# Nanobody against a LigA-domain protein: what the interface asks for

The surface of the target covered by this binder is mostly helical and rather greasy, with alanines, leucines, a phenylalanine and a methionine exposed. A strand and several loops border it, and arginines and histidines add positive or polar spots. The target is a LigAB dioxygenase LigA subunit domain-containing protein from Burkholderiaceae, and the chain used may be only one domain of it. The binder is a nanobody (VHH), a single antibody domain that makes contact through three variable loops (CDR1 to CDR3) and parts of its framework.

Target sequence: MAASLDDMALSDEERGKLKALGVSTPFALLSMRRASTEAFDAHIGSARADTIAAQAETLLTDEERDRLSRPAPRLGSLGARLPRKPK

Starting nanobody sequence: QVQLVESGGGLVQAGGSLRLSCAASGLVSRINAMGWFRQAPGKEREFVAAILRDGSTIYADSVKGRFTISRDNSKNTQYLQMNSLKPEDTAVYYCAAVALDPDDPGYFIEYWGQGTQVTVSS

Predicted complex (target, then binder):
């Protein structure tokens, strides 16, 4: 059974910020942060973002860990995969 | 899938204004956040602004007070109003969106537009 955000040490403010991002699980949290790191960290706060992500990593199932071990996709307007950052 | 198309870029004098638009199409109901990044020649891409599903907004410090992000949900379009433009705002501006992967629950994918050039002359 997958962990929930209730298994994490989060303030009420932080829970609200994660809800605004559509994040409801430790897996979704890590997926969102990887997809858009700068926006996530600006929203949460960089120091707390690191702490929260580290805690979420400890709560992943082996399947979830495997799903996140693959390179994050980043797609252009035509659906073609893009480099992780523009050159 | 999600497609993003930017418009509104151009050449403007320092102190001027531009409004960028980004129209989203496809599986737009899965979008959790939309925003803008920019990249100037020879520099790394940097975050500019984002608007979340609940309407809350996030800005980079370098643009706070000058740029305003907004969204029209009926048109699936976000806007970046850029006021008090400076030469250092010159960059290619990219629309981006973060959406749930329809094939992998809880997994977010970042989608990108083609970019629109903004040039601010002194």
């Amino acid at each position: 059974m997958a962990a929930s955000l209730d298994d994490m040490a989060l303030s009420d403010e932080e829970r609200g910020k994660l809800k605004a991002l559509g994040v409801s699980t430790p897996f979704a949290l890590l997926s969102m942060r990887r997809a858009s790191t700068e926006a996530f960290d600006a929203h949460i706060g960089s120091a707390r973002a690191d702490t929260i992500a580290a805690q979420a990593e400890t709560l992943l199932t082996d399947e979830e860990r495997d799903r996140l071990s693959r390179p994050a996709p980043r797609l252009g307007s035509l659906g073609a995969r893009l480099p992780r950052k523009p050159k | 899938q999600v497609q993003l198309v930017e418009s509104g870029g151009g050449l403007v004098q320092a102190g001027g204004s531009l409004r960028l638009s980004c129209a989203a199409s496809g599986l737009v109901s899965r979008i959790n956040a939309m925003g803008w990044f920019r990249q100037a020649p020879g520099k790394e891409r940097e975050f500019v602004a984002a608007i979340l599903r609940d309407g809350s907004t996030i800005y980079a410090d370098s643009v706070k007070g000058r740029f305003t992000i907004s969204r029209d949900n009926s048109k699936n379009t976000q806007y970046l109003q850029m006021n008090s433009l400076k030469p250092e705002d010159t960059a290619v501006y990219y629309c981006a969106a973060v959406a749930l992967d329809p094939d992998d629950p809880g997994y977010f994918i970042e989608y990108w537009g083609q970019g629109t050039q903004v040039t601010v002359s002194s």

Residues are numbered sequentially along each chain as shown, not by an antibody scheme. The structures here are computed, and the changes in binding reflect how favorably a structure prediction model rated each variant's interface; nothing was measured.

In the starting model, CDR3 did much of the work. Binder F108 sat against target A28, S31 and M32, Y107 reached F27, R34, L68 and P73, and D104 formed a salt bridge with R67. The backbones of binder E110 and W112 paired with the target strand around L75 and S77. CDR2 residues L52 and I58 covered target residues including L21, A42 and H43. Each mutant below was built on the running best, which at first was this starting design.

## 1. N32L

N32 is in CDR1. In the starting model its side chain hydrogen-bonded to the backbone of target L21. The mutation N32L put a purely hydrophobic side chain there.

The binder was altered by N32L, and its predicted grip on the target was greatly loosened. The starting design remained the running best. The mutant's contacts at this position could not be modelled with confidence. Leucine cannot make the hydrogen bond that asparagine made, which probably contributed, though that alone may not account for so large a drop.

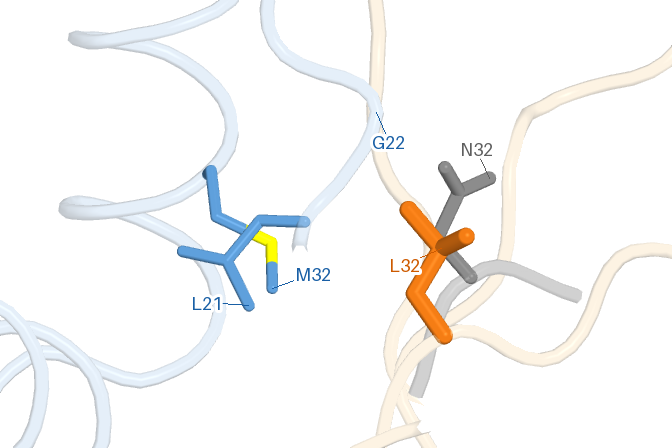
N32L in close-up, with the old side chain in gray, the new one in orange and target residues L21, G22 and M32 in blue. In every panel, a dashed line is a polar contact in that particular model; the description keeps to bonds found in a majority of the models.

## 2. Y111R

Y111, near the end of CDR3, rested its aromatic side chain on target L75. Y111R replaced it with a long, flexible, positively charged one.

Predicted annotation for Y111R: affinity-reducing. The mutation was not carried forward. No reliable placement emerged for the arginine. A likely reason is that a charged chain is a poorer partner for a leucine than an aromatic ring is.

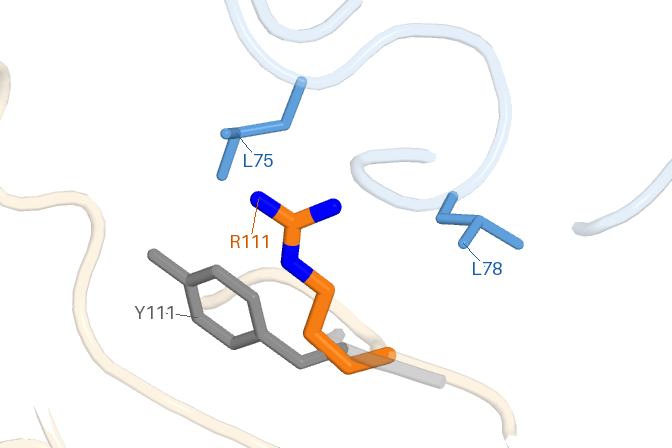
Y111R in close-up, with target residues L75 and L78.

## 3. R30L

R30 is in CDR1 and had no steady contact with the target. R30L removed its positive charge and left a shorter hydrophobic side chain.

R30L, in the loop region of the binder, had a neutral predicted influence on binding to the target. The running best did not change. L30 found no steady target contact either, which fits the flat result. Elsewhere the model lost the hydrogen bond from the backbone of binder L4 to target S77 and the packing of binder Q39 on P86, with no clear predicted cost.

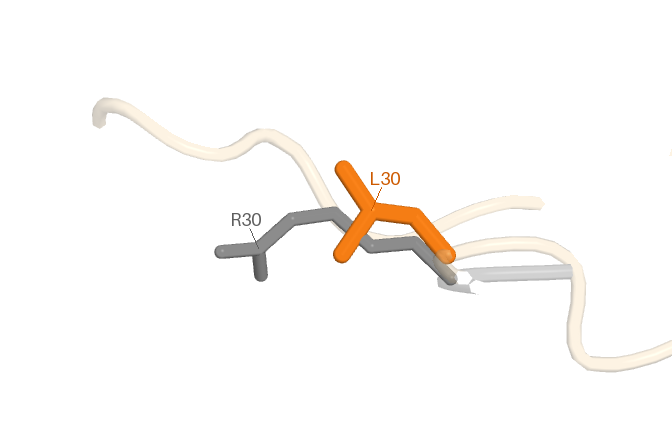
R30L in close-up, with no target residue close enough to be drawn.

## 4. E110D

E110 in CDR3 had two roles: its side chain lay against target A35, and its backbone paired with that of L75. E110D kept the negative charge but shortened the side chain by one carbon.

The predicted effect of E110D on binding was negative, so the starting design stayed in place. D110 made only slight contact with target A35, P73 and L75, and the backbone pairing with L75 was no longer seen. Since the charge was unchanged, the shorter reach is the likelier cause.

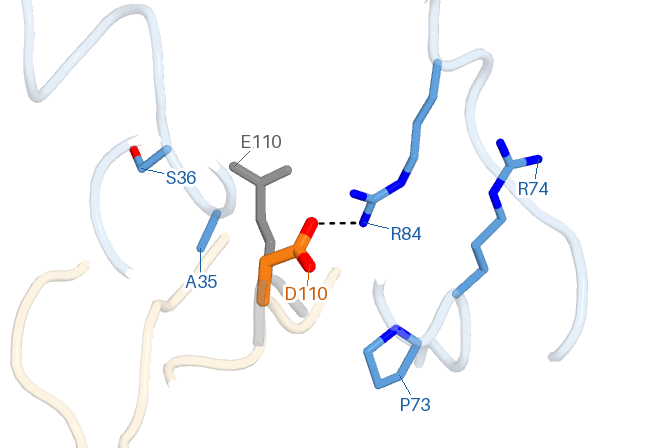
E110D in close-up, with target residues A35, S36, P73, R74 and R84.

## 5. P105I

P105 in CDR3 hydrogen-bonded through its backbone to target R67. P105I exchanged a rigid, ring-closed residue for a branched hydrophobic one.

With P105I, predicted binding weakened, and the mutation was dropped. I105 only grazed target F27 and R67, and the backbone hydrogen bond was gone. So were the packing of binder Q39 on P86 and the pairing of E110 with L75. Isoleucine lacks proline's rigidity, so the loop may have settled differently, but the contacts do not prove it.

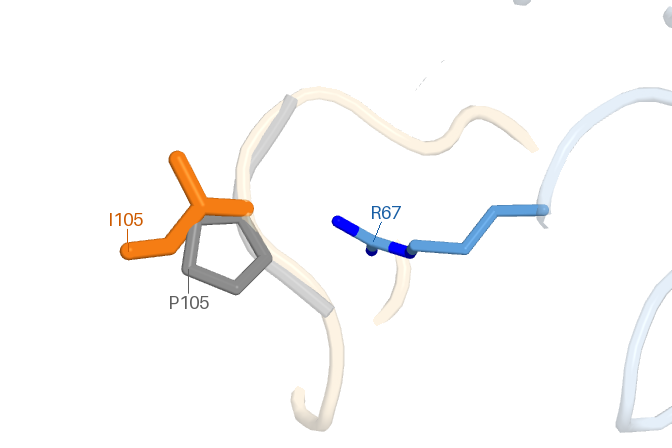
P105I in close-up, with target residue R67.

## 6. I109E

I109 in CDR3 packed against target P73 and L75, a small hydrophobic patch. I109E placed a negatively charged side chain there.

The binder was altered by I109E, and its grip on the target was predicted to loosen. The running best was still the starting design. The glutamate had no dependable modelled position. The likely problem is that a charged group was put where a greasy one had been covering proline and leucine.

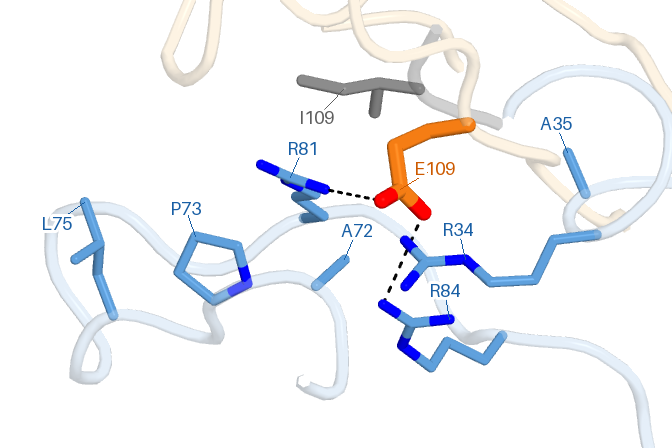
I109E in close-up, with target residues R34, A35, A72, P73, L75, R81 and R84.

## 7. Y111W

This mutant returned to Y111, still resting on target L75 in the running best. Y111W kept an aromatic side chain but made it bulkier and removed the tyrosine hydroxyl.

Predicted annotation for Y111W: strongly affinity-reducing. Tyrosine was retained. The tryptophan's contacts could not be modelled with confidence. Aromatic character was evidently not enough by itself in the predictions; the extra bulk may not have been accommodated.

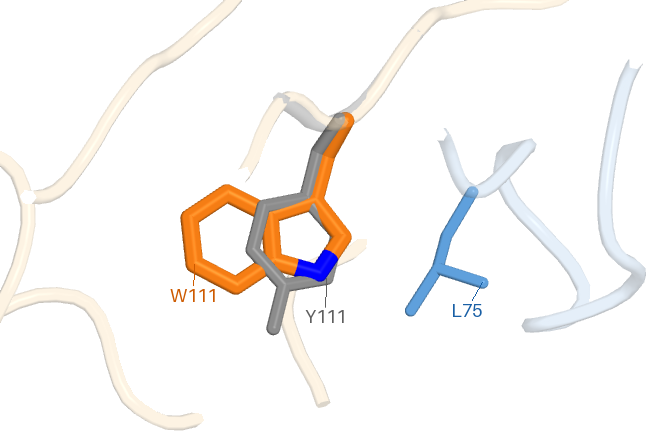
Y111W in close-up, with the variant laid onto the earlier design's pose and target residue L75 shown.

## 8. F108G

F108 in CDR3 packed on target A28, S31 and M32, while its backbone hydrogen-bonded to S31. F108G removed the whole side chain.

F108G, within the binding region of the binder, strongly disfavored binding to the target in the prediction. The running best was unchanged. No trustworthy arrangement of the mutated position was obtained. Glycine has no side chain to fill the space beside these target residues, and it also makes a loop more flexible; either could have contributed.

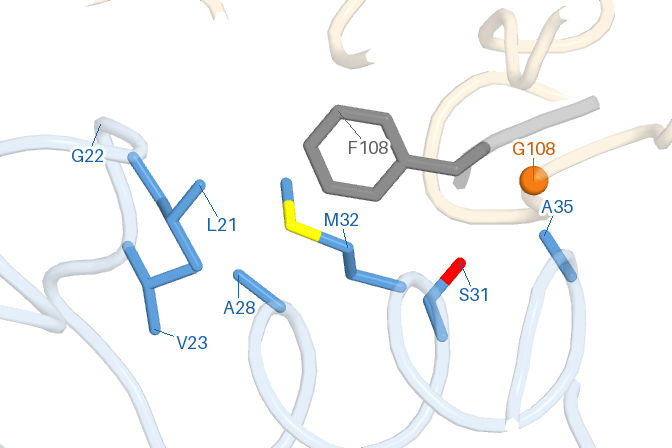
F108G in close-up, with target residues L21, G22, V23, A28, S31, M32 and A35.

## 9. D104E

D104 in CDR3 formed a salt bridge with target R67. D104E kept the negative charge and lengthened the side chain by one carbon.

The predicted effect of D104E on binding was positive, and the mutant became the running best. E104 kept the salt bridge and also packed along R67, and binder Y107 gained packing on the same arginine. The backbone hydrogen bond from P105 to R67 disappeared, so the gain came in spite of that loss. The longer side chain probably allowed fuller contact with the arginine.

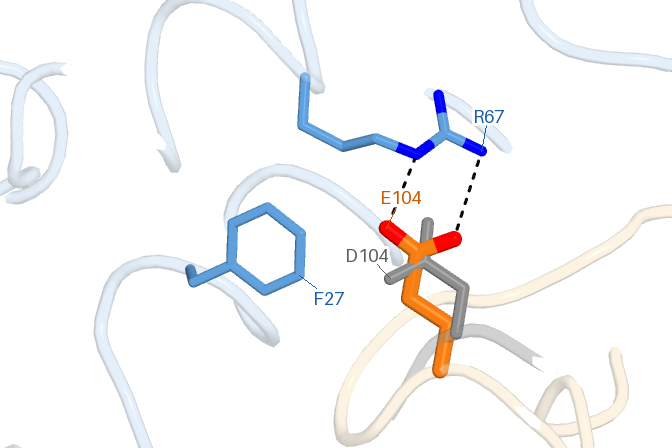
D104E in close-up, with target residues F27 and R67.

## 10. A33I

A33 in CDR1 had no steady contact with the target. A33I, made on the background carrying E104, put a larger hydrophobic side chain there.

With A33I, predicted binding improved, and the running best now carried both I33 and E104. I33 packed on target L21 and M32, two hydrophobic residues that alanine had not steadily reached. Added greasy contact is the simplest explanation.

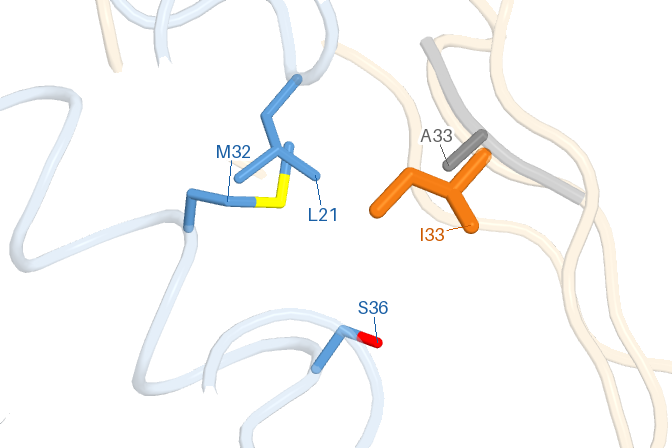
A33I in close-up, with target residues L21, M32 and S36.

## 11. E104Q

E104 was now packed on target R67 and joined to it by a salt bridge. E104Q kept nearly the same size and shape but removed the charge.

The binder was altered by E104Q, and its predicted grip on the target was kept about as it was. The mutation was not adopted. Q104 touched R67 only lightly, the salt bridge was gone, and binder Y107 lost its packing and hydrogen bond to R67. Those losses would suggest a penalty, yet none was clear; the similar side-chain length may have helped.

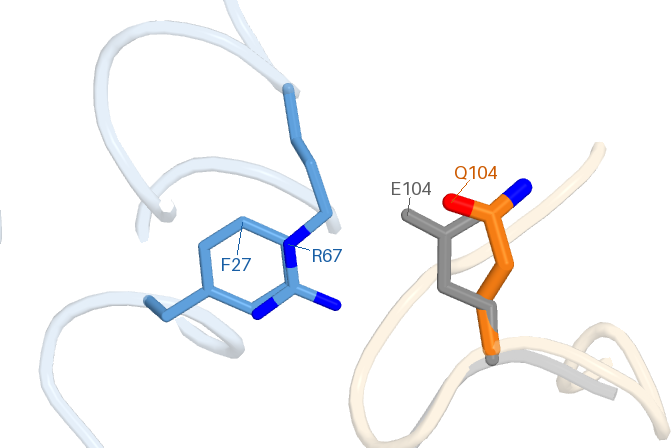
E104Q in close-up, with target residues F27 and R67.

## 12. Y107F

Y107 in CDR3 packed on target F27, R67, L68 and P73 and hydrogen-bonded to R34 and R67. Y107F removed only the hydroxyl group.

Predicted annotation for Y107F: affinity-reducing. Tyrosine stayed in the running best. F107 still packed on F27, R67 and P73, but both hydrogen bonds and the contact with L68 were missing. Because the ring was kept, the lost hydroxyl is the probable cause.

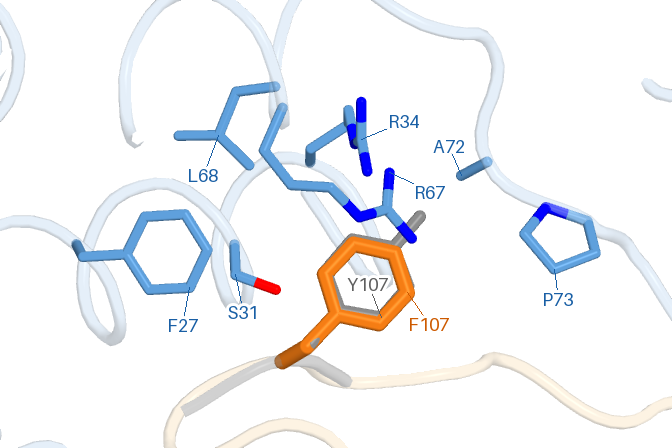
Y107F in close-up, with target residues F27, S31, R34, R67, L68, A72 and P73.

## 13. E104D

This mutation restored the original aspartate at position 104, now alongside I33. The glutamate it replaced packed on target R67 and held a salt bridge with it.

E104D, within the binding region of the binder, disfavored binding to the target in the prediction. E104 was kept. D104 retained the salt bridge but not the packing, and binder Y107 lost its contacts with R67. The backbone hydrogen bond from P105 to R67 returned, while binder R45 came close to K85, a like charge, and W112 lost its contact with R74. Glutamate and glutamine had been rated about equal here, so aspartate's shorter side chain is a better explanation than charge.

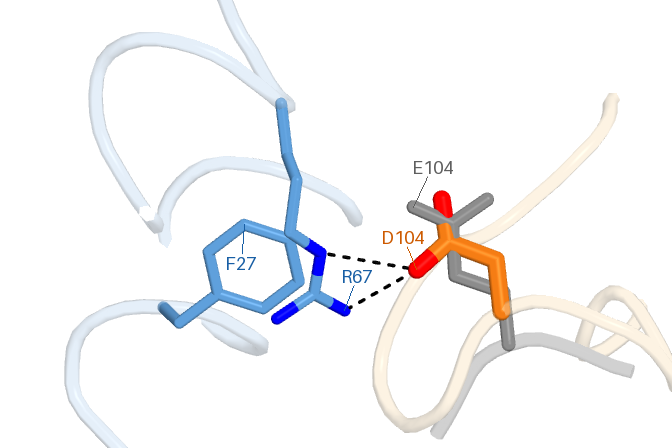
E104D in close-up, with target residues F27 and R67.

## 14. I58V

I58 in CDR2 packed on target A39, A42 and H43. I58V trimmed one carbon from the side chain and kept it branched and hydrophobic.

The predicted effect of I58V on binding was neutral, so isoleucine remained. V58 touched the same three target residues, and binder I33 picked up packing on A39. The two side chains are much alike, which probably explains the small difference.

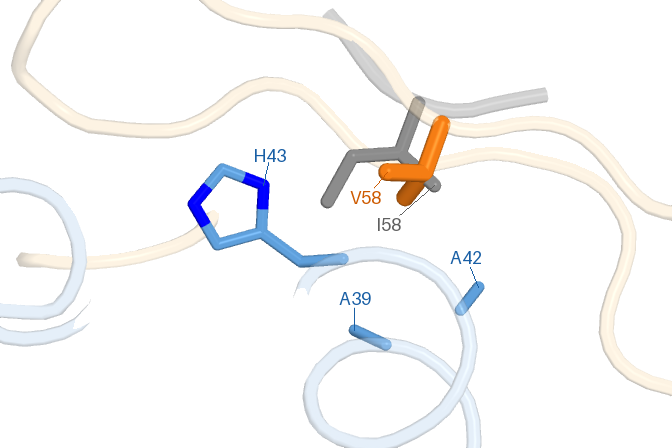
I58V in close-up, with target residues A39, A42 and H43.

## 15. N32Y

N32 in CDR1 still hydrogen-bonded through its side chain to the backbone of target L21. N32Y brought in a large aromatic side chain with a hydroxyl.

With N32Y, predicted binding improved, and the running best now carried Y32, I33 and E104. Y32 packed on target L21 and G22. Binder I33 also gained contact with A39 and F108 with G22, while Y107 lost its hydrogen bond to R67. The aromatic surface probably more than made up for the lost asparagine hydrogen bond.

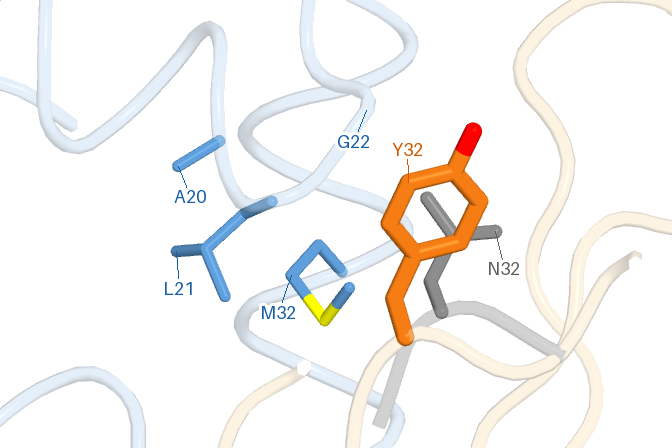
N32Y in close-up, with target residues A20, L21, G22 and M32.

## 16. F108L

F108 now packed on target G22, V23, A28, S31 and M32, with its backbone still hydrogen-bonded to S31. F108L kept a hydrophobic side chain but replaced the flat ring with a smaller, branched group.

The binder was altered by F108L, and its predicted grip on the target was greatly loosened. The mutation was rejected. No confident set of contacts could be assigned to the leucine. Greasiness alone was apparently not enough; the size and shape of the aromatic ring seem to matter.

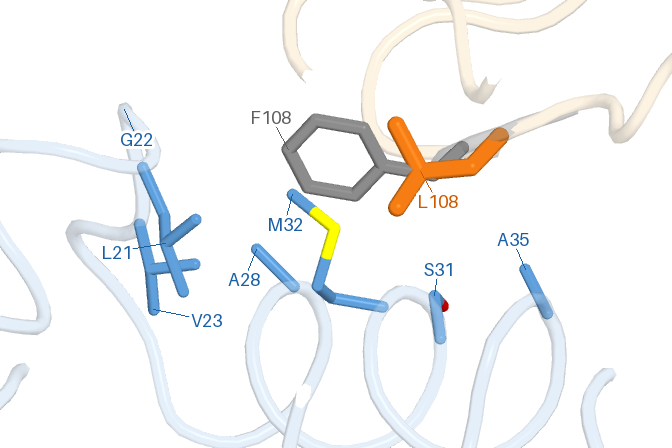
F108L in close-up, with target residues L21, G22, V23, A28, S31, M32 and A35.

## The overall best

The overall best was the mutant from section 15, carrying N32Y, A33I and D104E. Its predicted binding was far better than that of the starting design, and its interface was modelled with confidence. Whether it binds in reality is unknown.

Final nanobody sequence: QVQLVESGGGLVQAGGSLRLSCAASGLVSRIYIMGWFRQAPGKEREFVAAILRDGSTIYADSVKGRFTISRDNSKNTQYLQMNSLKPEDTAVYYCAAVALDPDEPGYFIEYWGQGTQVTVSS

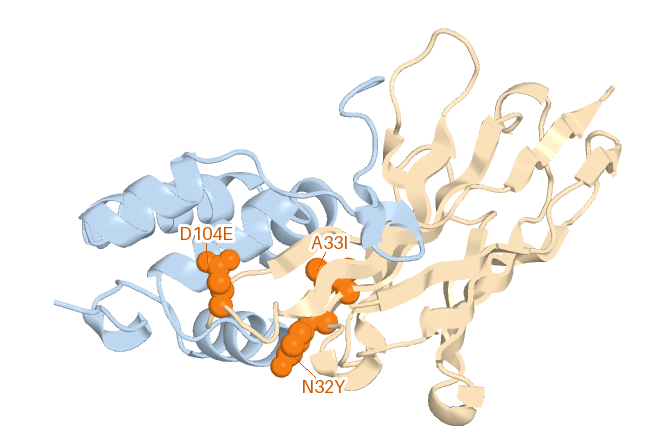
The whole final complex, with the target in pale blue, the binder in pale orange and the side chains that differ from the start as orange spheres.

## What this target wants from a binder

The predictions favor an aromatic anchor at binder position 108, against the target surface around G22, A28, S31 and M32. Phenylalanine suited it; glycine and leucine were both predicted to be much worse. Position 107 favors tyrosine, whose ring covers F27 and P73 while its hydroxyl offers polar contact near R34.

At position 104, facing target R67, the predictions favor a longer side chain. Glutamate beat aspartate on two backgrounds, but glutamine did about as well as glutamate, so the need for a negative charge is unproven.

In CDR1, the predictions favor broad contact with the L21 and M32 area: isoleucine at 33, and tyrosine at 32. Hydrophobicity alone did not suit position 32, where leucine was predicted to be much worse than asparagine.

Beside target L75, tyrosine is favored at 111 over both arginine and the bulkier tryptophan. Isoleucine is favored over glutamate at 109, and glutamate over the shorter aspartate at 110. Proline is preferred to isoleucine at 105, but its backbone hydrogen bond to R67 seems dispensable, since D104E was predicted to improve binding without it.

Positions 30 and 58 look more tolerant, at least of the single change tried at each. What the predictions advise against is placing charge on the P73 and L75 patch, shortening side chains that reach the target, and assuming that one hydrophobic or aromatic residue can stand in for another.